Antibody substitutions against the KH-like domain of Der

A glutamine at the end of a helix marked this site on the KH-like domain of the GTPase Der from Acinetobacter baumannii. In the starting antibody Fv, CDR-H1 side chains lay against it while the CDR-H3 backbone hydrogen-bonded to it. All structures and binding effects here were computed, and none was tested experimentally.

Target sequence: LKVSPAKLTQILNDATDQHQPPTVQGRRIKMRYAHMGGQNPPTIVIHGNKVDKTPADYRRYLENVFRKVYKLEGTPVKIEFKTSE

Starting Fv: VH: EVQLVQSGAEVKKPGASVKVSCKASGYYIVIFATHWVRQAPGQGLEWIGGIDLLYDTTKYRQKFQGRVTMTADTSTSTVYMELSSLRSEDTAVYYCARLKLSSDPDSHVPFFDVWGQGTLVTVSS VL: DVQVTQSPSSLSASVGDRVTITCRSSQSLLDSNGKNYLSWYLHKPGKAPQLLIYEASKRASGVPDRFSGSGSGTDFTLTISSLQPEDFATYYCMQSYELPYTFGQGTKVEIK

This is the structural model for those sequences.
């Protein structure tokens, strides 16, 4: 709970702007916003459309982004996806 | 509102060093790499190198290898370029630029979408 | 290193003219996915360079539609369909296919 949803969503927007989520089996993955989930490990919950279909390599990209922004080297960062529908 | 603001003009003697700053606003410098390009008087644009904080890499054009160092301070959203052993031919305007990758489905085509205003470095005896 | 060469080095034109600038690369800039690693920039003295075109043909945000890019592989063209007073500047192509990134020598567009 150290990071506001607004800041996490700004980081998410930059990350997806630099490297857009892929289309998977004709499915559009749209990441809308983020917030903190848990603390141990640090967990970031990403809400959007079809986000549960996010490939493992793109998940690792996002984990690296948040780890680097918050200087969590050597700490697992967990991403949880919540589909809006 | 994405903006890069550079430090002011510098006058240096041959053999000295210069450190130019580039402060980013409106985005996270961890996510978008920062590159440096210069233009000597009457010359075209010349790529110097870049720093990528997401992957902890720096890349320098060979002619600058050993004389250039790029660093960053993420807490102030600032990237630095230091050029040492200055010569008169290093007189130029130095630009920082944000490296953007194309987001068309699987493309990773690099280009510079946002530039700093430039920093004139003059090297004279 | 990949070399890119622009033509012409300079030109004089009037407001309303159609202007064409070419950029030729010493090797192909086309990747296996059909993408060209070529961008175009506008530069005025005392100002920051400005991105015009990326991926050879895609217009950057906020760039007027009188600017268009075309070409593939080794030969690329920037076209200004109707030159405006603010378009008098030096234009650069850049290849980003491999390091070091390299710019053309520039094309200065002057008012006639």
């Amino acid at each position: 709970l150290k990071v506001s949803p607004a800041k996490l969503t700004q980081i998410l927007n930059d990350a997806t702007d630099q490297h857009q989520p892929p289309t998977v089996q004709g499915r559009r993955i749209k990441m809308r916003y983020a917030h903190m989930g848990g603390q141990n490990p640090p967990t970031i919950v990403i809400h959007g459309n079809k986000v549960d279909k996010t490939p493992a390599d793109y998940r690792r990209y996002l984990e690296n982004v948040f780890r680097k922004v918050y200087k969590l080297e050597g700490t697992p960062v967990k991403i949880e996806f919540k589909t809006s529908e | 509102e994405v903006q890069l603001v550079q430090s002011g003009a510098e006058v240096k003697k041959p053999g000295a060093s210069v450190k130019v700053s580039c402060k980013a606003s409106g985005y996270y410098i961890v996510i978008f790499a920062t590159h440096w390009v210069r233009q000597a008087p009457g010359q075209g644009l010349e790529w110097i190198g870049g720093i990528d904080l997401l992957y902890d890499t720096t890349k320098y054009r060979q002619k600058f290898q050993g004389r250039v160092t790029m660093t960053a301070d993420t807490s102030t959203s600032t990237v630095y370029m230091e050029l040492s052993s200055l010569r008169s031919e290093d007189t130029a305007v130095y630009y920082c630029a944000r490296l953007k990758l194309s987001s068309d489905p699987d493309s990773h085509v690099p280009f510079f979408d946002v530039w700093g205003q430039g920093t004139l470095v003059t090297v004279s005896s | 290193d990949v070399q890119v060469t622009q033509s012409p080095s300079s030109l004089s034109a009037s407001v309303g003219d159609r202007v064409t600038i070419t950029c030729r690369s010493s090797q192909s800039l086309l990747d296996s996915n059909g993408k060209n690693y070529l961008s175009w920039y506008l530069h005025k003295p005392g100002k920051a360079p400005q991105l015009l075109i990326y991926e050879a043909s895609k217009r950057a945000s906020g760039v007027p539609d009188r600017f268009s890019g075309s070409g593939s592989g080794t030969d690329f063209t920037l076209t200004i369909s109707s030159l405006q007073p603010e378009d008098f500047a030096t234009y650069y192509c850049m290849q980003s296919y491999e390091l070091p990134y390299t710019f053309g020598q520039g094309t200065k567009v002057e008012i006639k």

Residues were numbered sequentially along each chain, making that glutamine target Q18. Beside it, target D17 formed a salt bridge with VH K100. On another helix, target Y61, N64, V65 and K68 met VH L54, and K68 also paired with VH D56. Each step modified the baseline, the best design up to that point, and was compared with it.

1. VH D106->Y and H108->P, both in CDR-H3, left the prediction about level. Y106 grazed target P22 and T23, where the aspartate had found no lasting partner. Proline gave up the histidine's contact with target H19, although VH L101 now lay against that residue. Gains and losses may have offset each other, and the baseline stood.

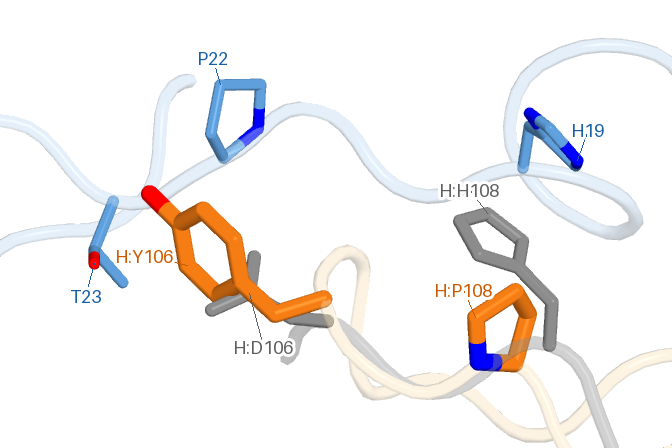
VH D106->Y and H108->P near target H19, P22 and T23, with old side chains gray, new ones orange and target residues blue. Only one of the repeated predictions is pictured each time, with dashes for its possible hydrogen bonds; the text goes by what most predictions agree on, which may be fewer bonds.

2. VH V30->I in CDR-H1, with K100->L and L101->D in CDR-H3, came out far behind in the prediction and was dropped. I30 only brushed target K68 and V69, where valine had nestled. L100 lay against target Q18 but lost the salt bridge to D17, while D101 made a backbone hydrogen bond with Q18 without the leucine's packing. Removing a positive charge and adding a negative one near an acidic helix plausibly hurt, though no substitution was isolated.

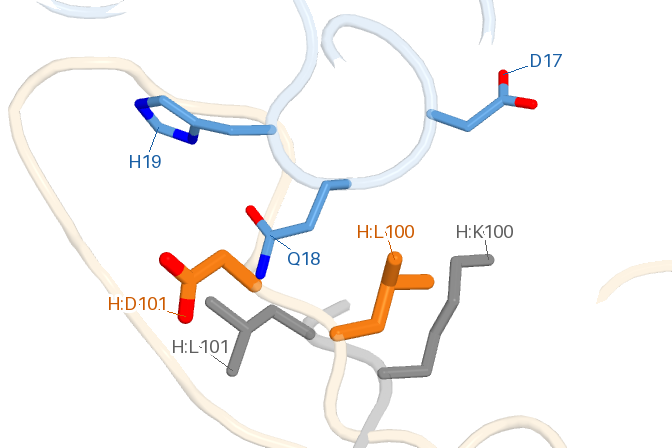
VH K100->L and L101->D beside target D17, Q18 and H19.

3. VH Y27->K in CDR-H1 was expected to reduce affinity sharply and was discarded. Tyrosine had made only glancing contact with target D14, and the lysine could not be placed reliably. The contacts did not explain so large a loss; perhaps the aromatic ring had supported the loop's shape.

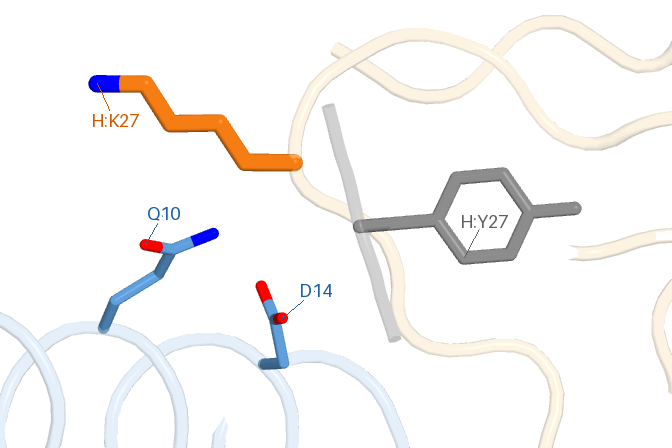
VH Y27->K near target Q10 and D14.

4. With VH Y28->H in CDR-H1, the design came out ahead in the prediction and became the baseline. Histidine kept the packing against target I11 and V69 and the backbone hydrogen bond to D14, shedding the contact with Q10. The smaller ring may have fitted more comfortably, but no new contact accounted for the gain.

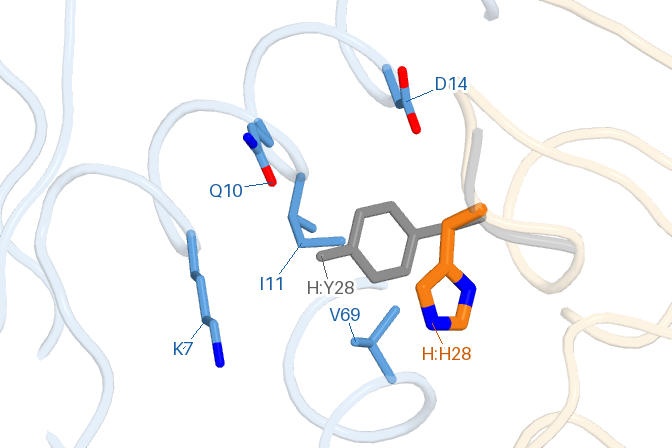
VH Y28->H among target K7, Q10, I11, D14 and V69.

5. Together, VH S103->P in CDR-H3 and VL D31->N in CDR-L1 were expected to enhance affinity, and both were carried forward. Proline rested against target Q20 as serine had. VH P105 gained contact with target P21, and VH K100 traded packing against target D17 for a hydrogen bond to its backbone. Proline restricts backbone motion and may have steadied the loop. VL position 31 held no lasting target contact in either form, but its lost charge could also have contributed.

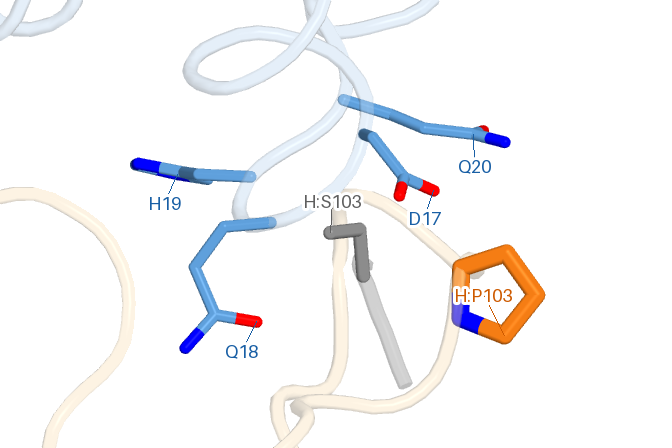
VH S103->P alongside target D17, Q18, H19 and Q20.

6. Predicted affinity hardly moved with VH H108->P, VL N33->K in CDR-L1 and VL Y97->F in CDR-L3, so none was kept. Proline lost the histidine's hydrogen bond and packing with target H19, while neither VL position engaged the target before or after. As in step 1, the H108 contact appeared dispensable.

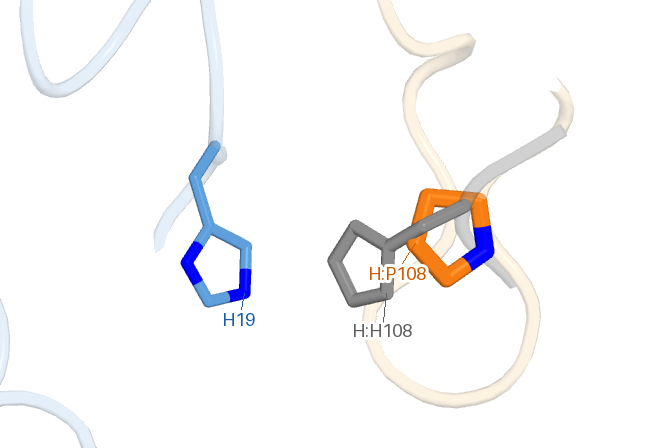
VH H108->P near target H19.

7. VH D106->Y alone made no appreciable difference to the prediction, and the baseline held. Unlike the unengaged aspartate, tyrosine lay against target T23 and hydrogen-bonded to its backbone. Such a bond at the edge of an interface may do little more than replace one with water.

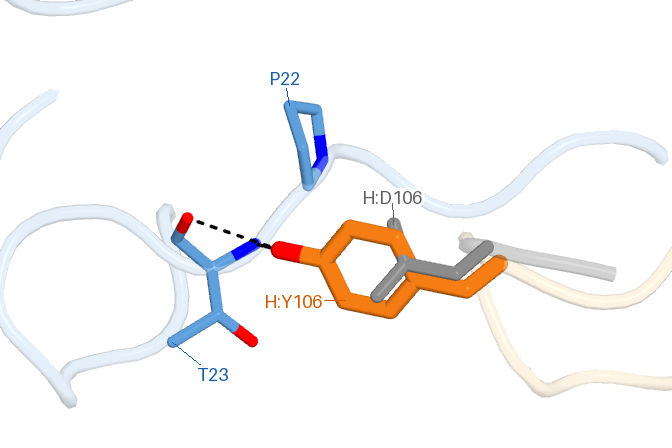
VH D106->Y beside target P22 and T23.

8. VL Y101->F in CDR-L3 tied with the baseline in the prediction and was set aside. Neither ring made lasting contact with the target, so the hydroxyl probably had little to offer there. Elsewhere, VH L101 replaced VH H108 in packing against target H19, and VH P105 left target P21.

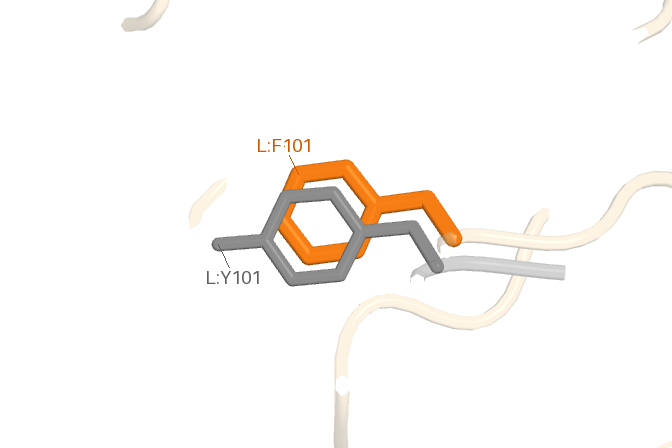
VL Y101->F, with no target residue close enough to draw.

9. The CDR-H1 substitution VH I31->V left expected affinity essentially unchanged and was not adopted. Isoleucine had reached target D14, A15, Q18 and V65; valine, a carbon smaller, retained only D14 and Q18. A branched hydrophobic side chain against those residues seemed sufficient.

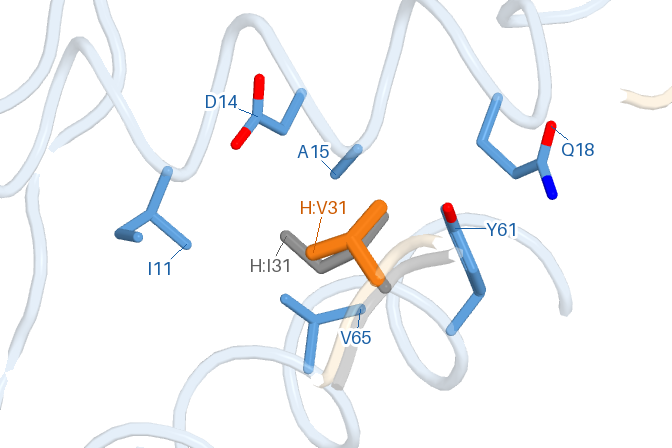
VH I31->V among target I11, D14, A15, Q18, Y61 and V65.

10. VH H28->N came out level in the prediction, so histidine stayed. Asparagine preserved the contact with target I11 and the backbone hydrogen bond to D14 but lost V69, which VH I31 now reached. Since histidine had outdone tyrosine and asparagine matched it, modest size seemed to matter more here than an aromatic ring.

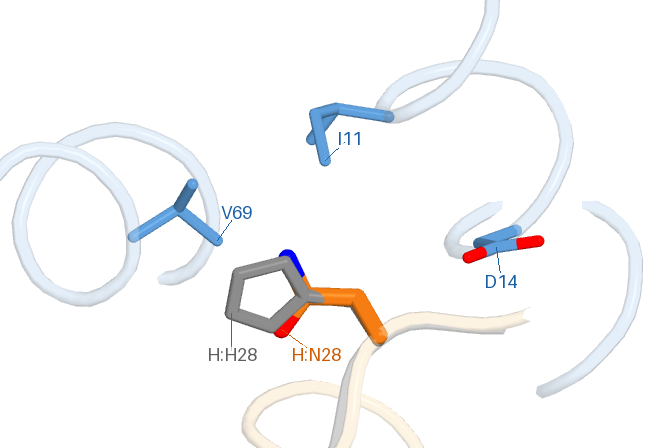
VH H28->N near target I11, D14 and V69.

11. Combining VH T57->I in CDR-H2, VH D106->Y and VL Y37->H in CDR-L1 produced no clear shift in predicted binding, and the baseline remained. Y106 added a hydrogen bond to target T23, while VH H108 lost its packing against target H19. The other substituted positions had no stable target partner in either form. Reaching T23 again brought no evident benefit.

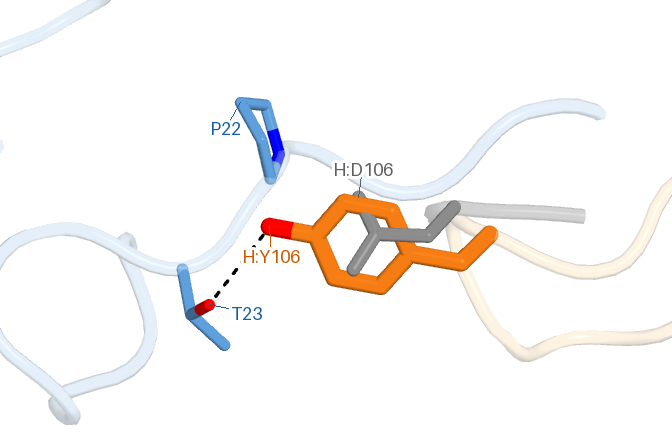
VH D106->Y with target P22 and T23.

12. VH A33->P in CDR-H1, VH D106->Y and VL Y97->F came out slightly ahead in the prediction, and all entered the baseline. P33 skimmed target Q18, which alanine had not engaged. Y106 lay against target P22 and hydrogen-bonded to the T23 backbone, while VL F97 remained unengaged. The latter two substitutions had appeared in neutral steps, making loop stiffening by P33 a possible explanation, but it was never tried alone.

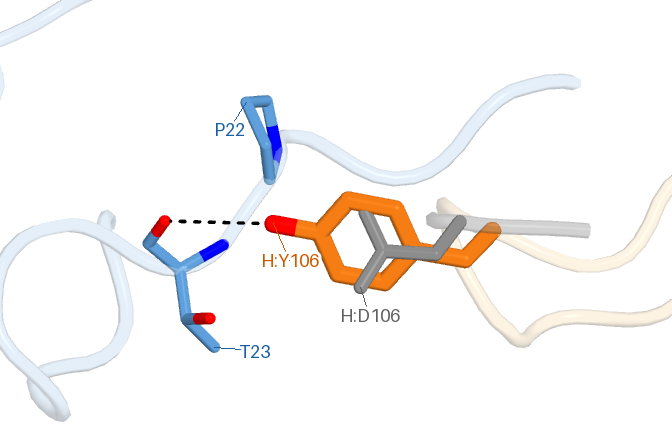
VH D106->Y next to target P22 and T23.

13. A large drop in affinity was predicted for VH P33->R with the CDR-H3 substitutions L99->R and L101->A, and they were rejected. R33 lost the proline's light touch on target Q18. R99 and A101 merely grazed Q18, without the leucines' backbone hydrogen bonds or the packing of L101. VH K100 also lost its bond to the target D17 backbone. Collectively, the substitutions probably disturbed the loop arrangement around the glutamine.

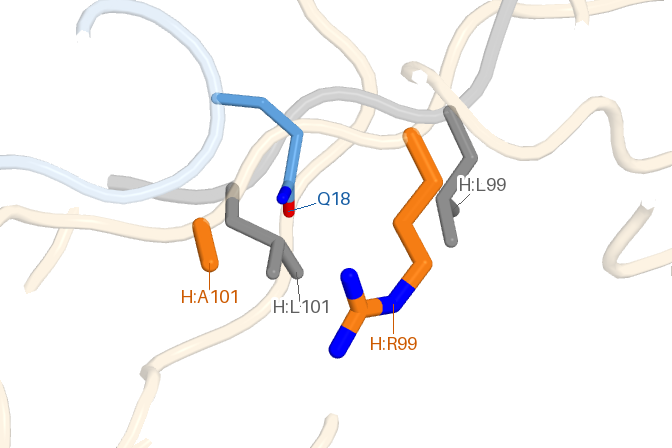
VH L99->R and L101->A around target Q18.

14. VH Y106->L was neutral in the prediction, and tyrosine was retained. Leucine gave up the contacts with target P22 and T23, while hydrogen bonds appeared from the VH L54 backbone to target N64 and from VH H108 to target H19. These may have compensated, but step 7 also suggested that position 106 contributed little.

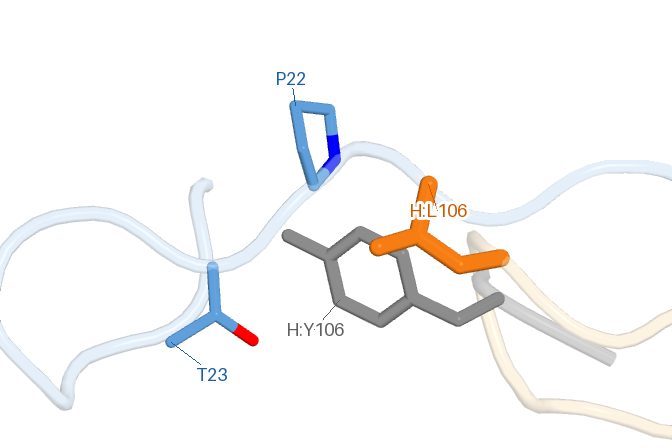
VH Y106->L near target P22 and T23.

15. VH V30->M came out behind in the prediction and was not kept. Methionine extended the valine's contact with target V69 to include K68. Other contacts shifted: VH I31 exchanged target A15 for I11 and V69, VH L54 lost target Y61, and VH K100 lost its bond to the target D17 backbone. The longer side chain may have pushed its neighbors out of their better fit.

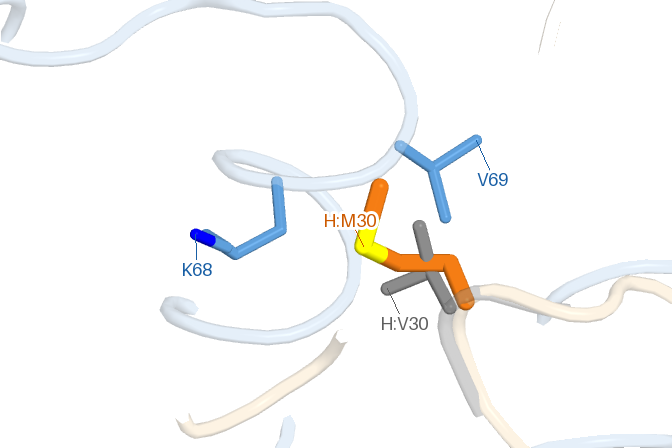
VH V30->M beside target K68 and V69.

The best design was that of step 12, which came out far ahead of the start in the prediction, with a confidently modeled interface. It carried VH Y28->H, A33->P, S103->P and D106->Y, plus VL D31->N and Y97->F.

Final Fv: VH: EVQLVQSGAEVKKPGASVKVSCKASGYHIVIFPTHWVRQAPGQGLEWIGGIDLLYDTTKYRQKFQGRVTMTADTSTSTVYMELSSLRSEDTAVYYCARLKLSPDPYSHVPFFDVWGQGTLVTVSS VL: DVQVTQSPSSLSASVGDRVTITCRSSQSLLNSNGKNYLSWYLHKPGKAPQLLIYEASKRASGVPDRFSGSGSGTDFTLTISSLQPEDFATYYCMQSFELPYTFGQGTKVEIK

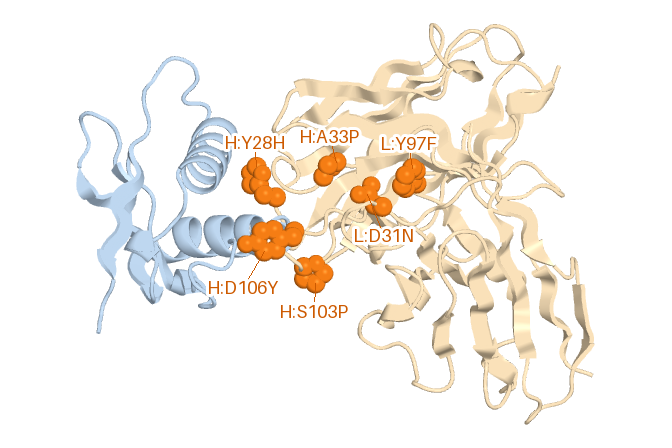
The final complex, with the target pale blue, the binder pale orange and side chains that differ from the start as orange spheres.

The predictions favored an interface carried by VH and centered on target Q18. That meant hydrophobic VH I31 (or valine) and F32 against the glutamine's helix, VH L99 and L101 presenting their backbones to it, and positive VH K100 facing target D17. Toward the other helix, the best model kept hydrophobic VH L54, acidic VH D56 opposite target K68, and compact VH V30 against target V69. Histidine or asparagine suited VH position 28, and prolines at VH 33 and 103 accompanied predicted gains, though only in combinations.

Contacts with the target loop through VH 106 and 108 made little predicted difference. The predictions argued against replacing aromatic VH Y27 with lysine, enlarging VH V30, and combining substitutions that broke the salt bridge to target D17 or the backbone hydrogen bonds to target Q18.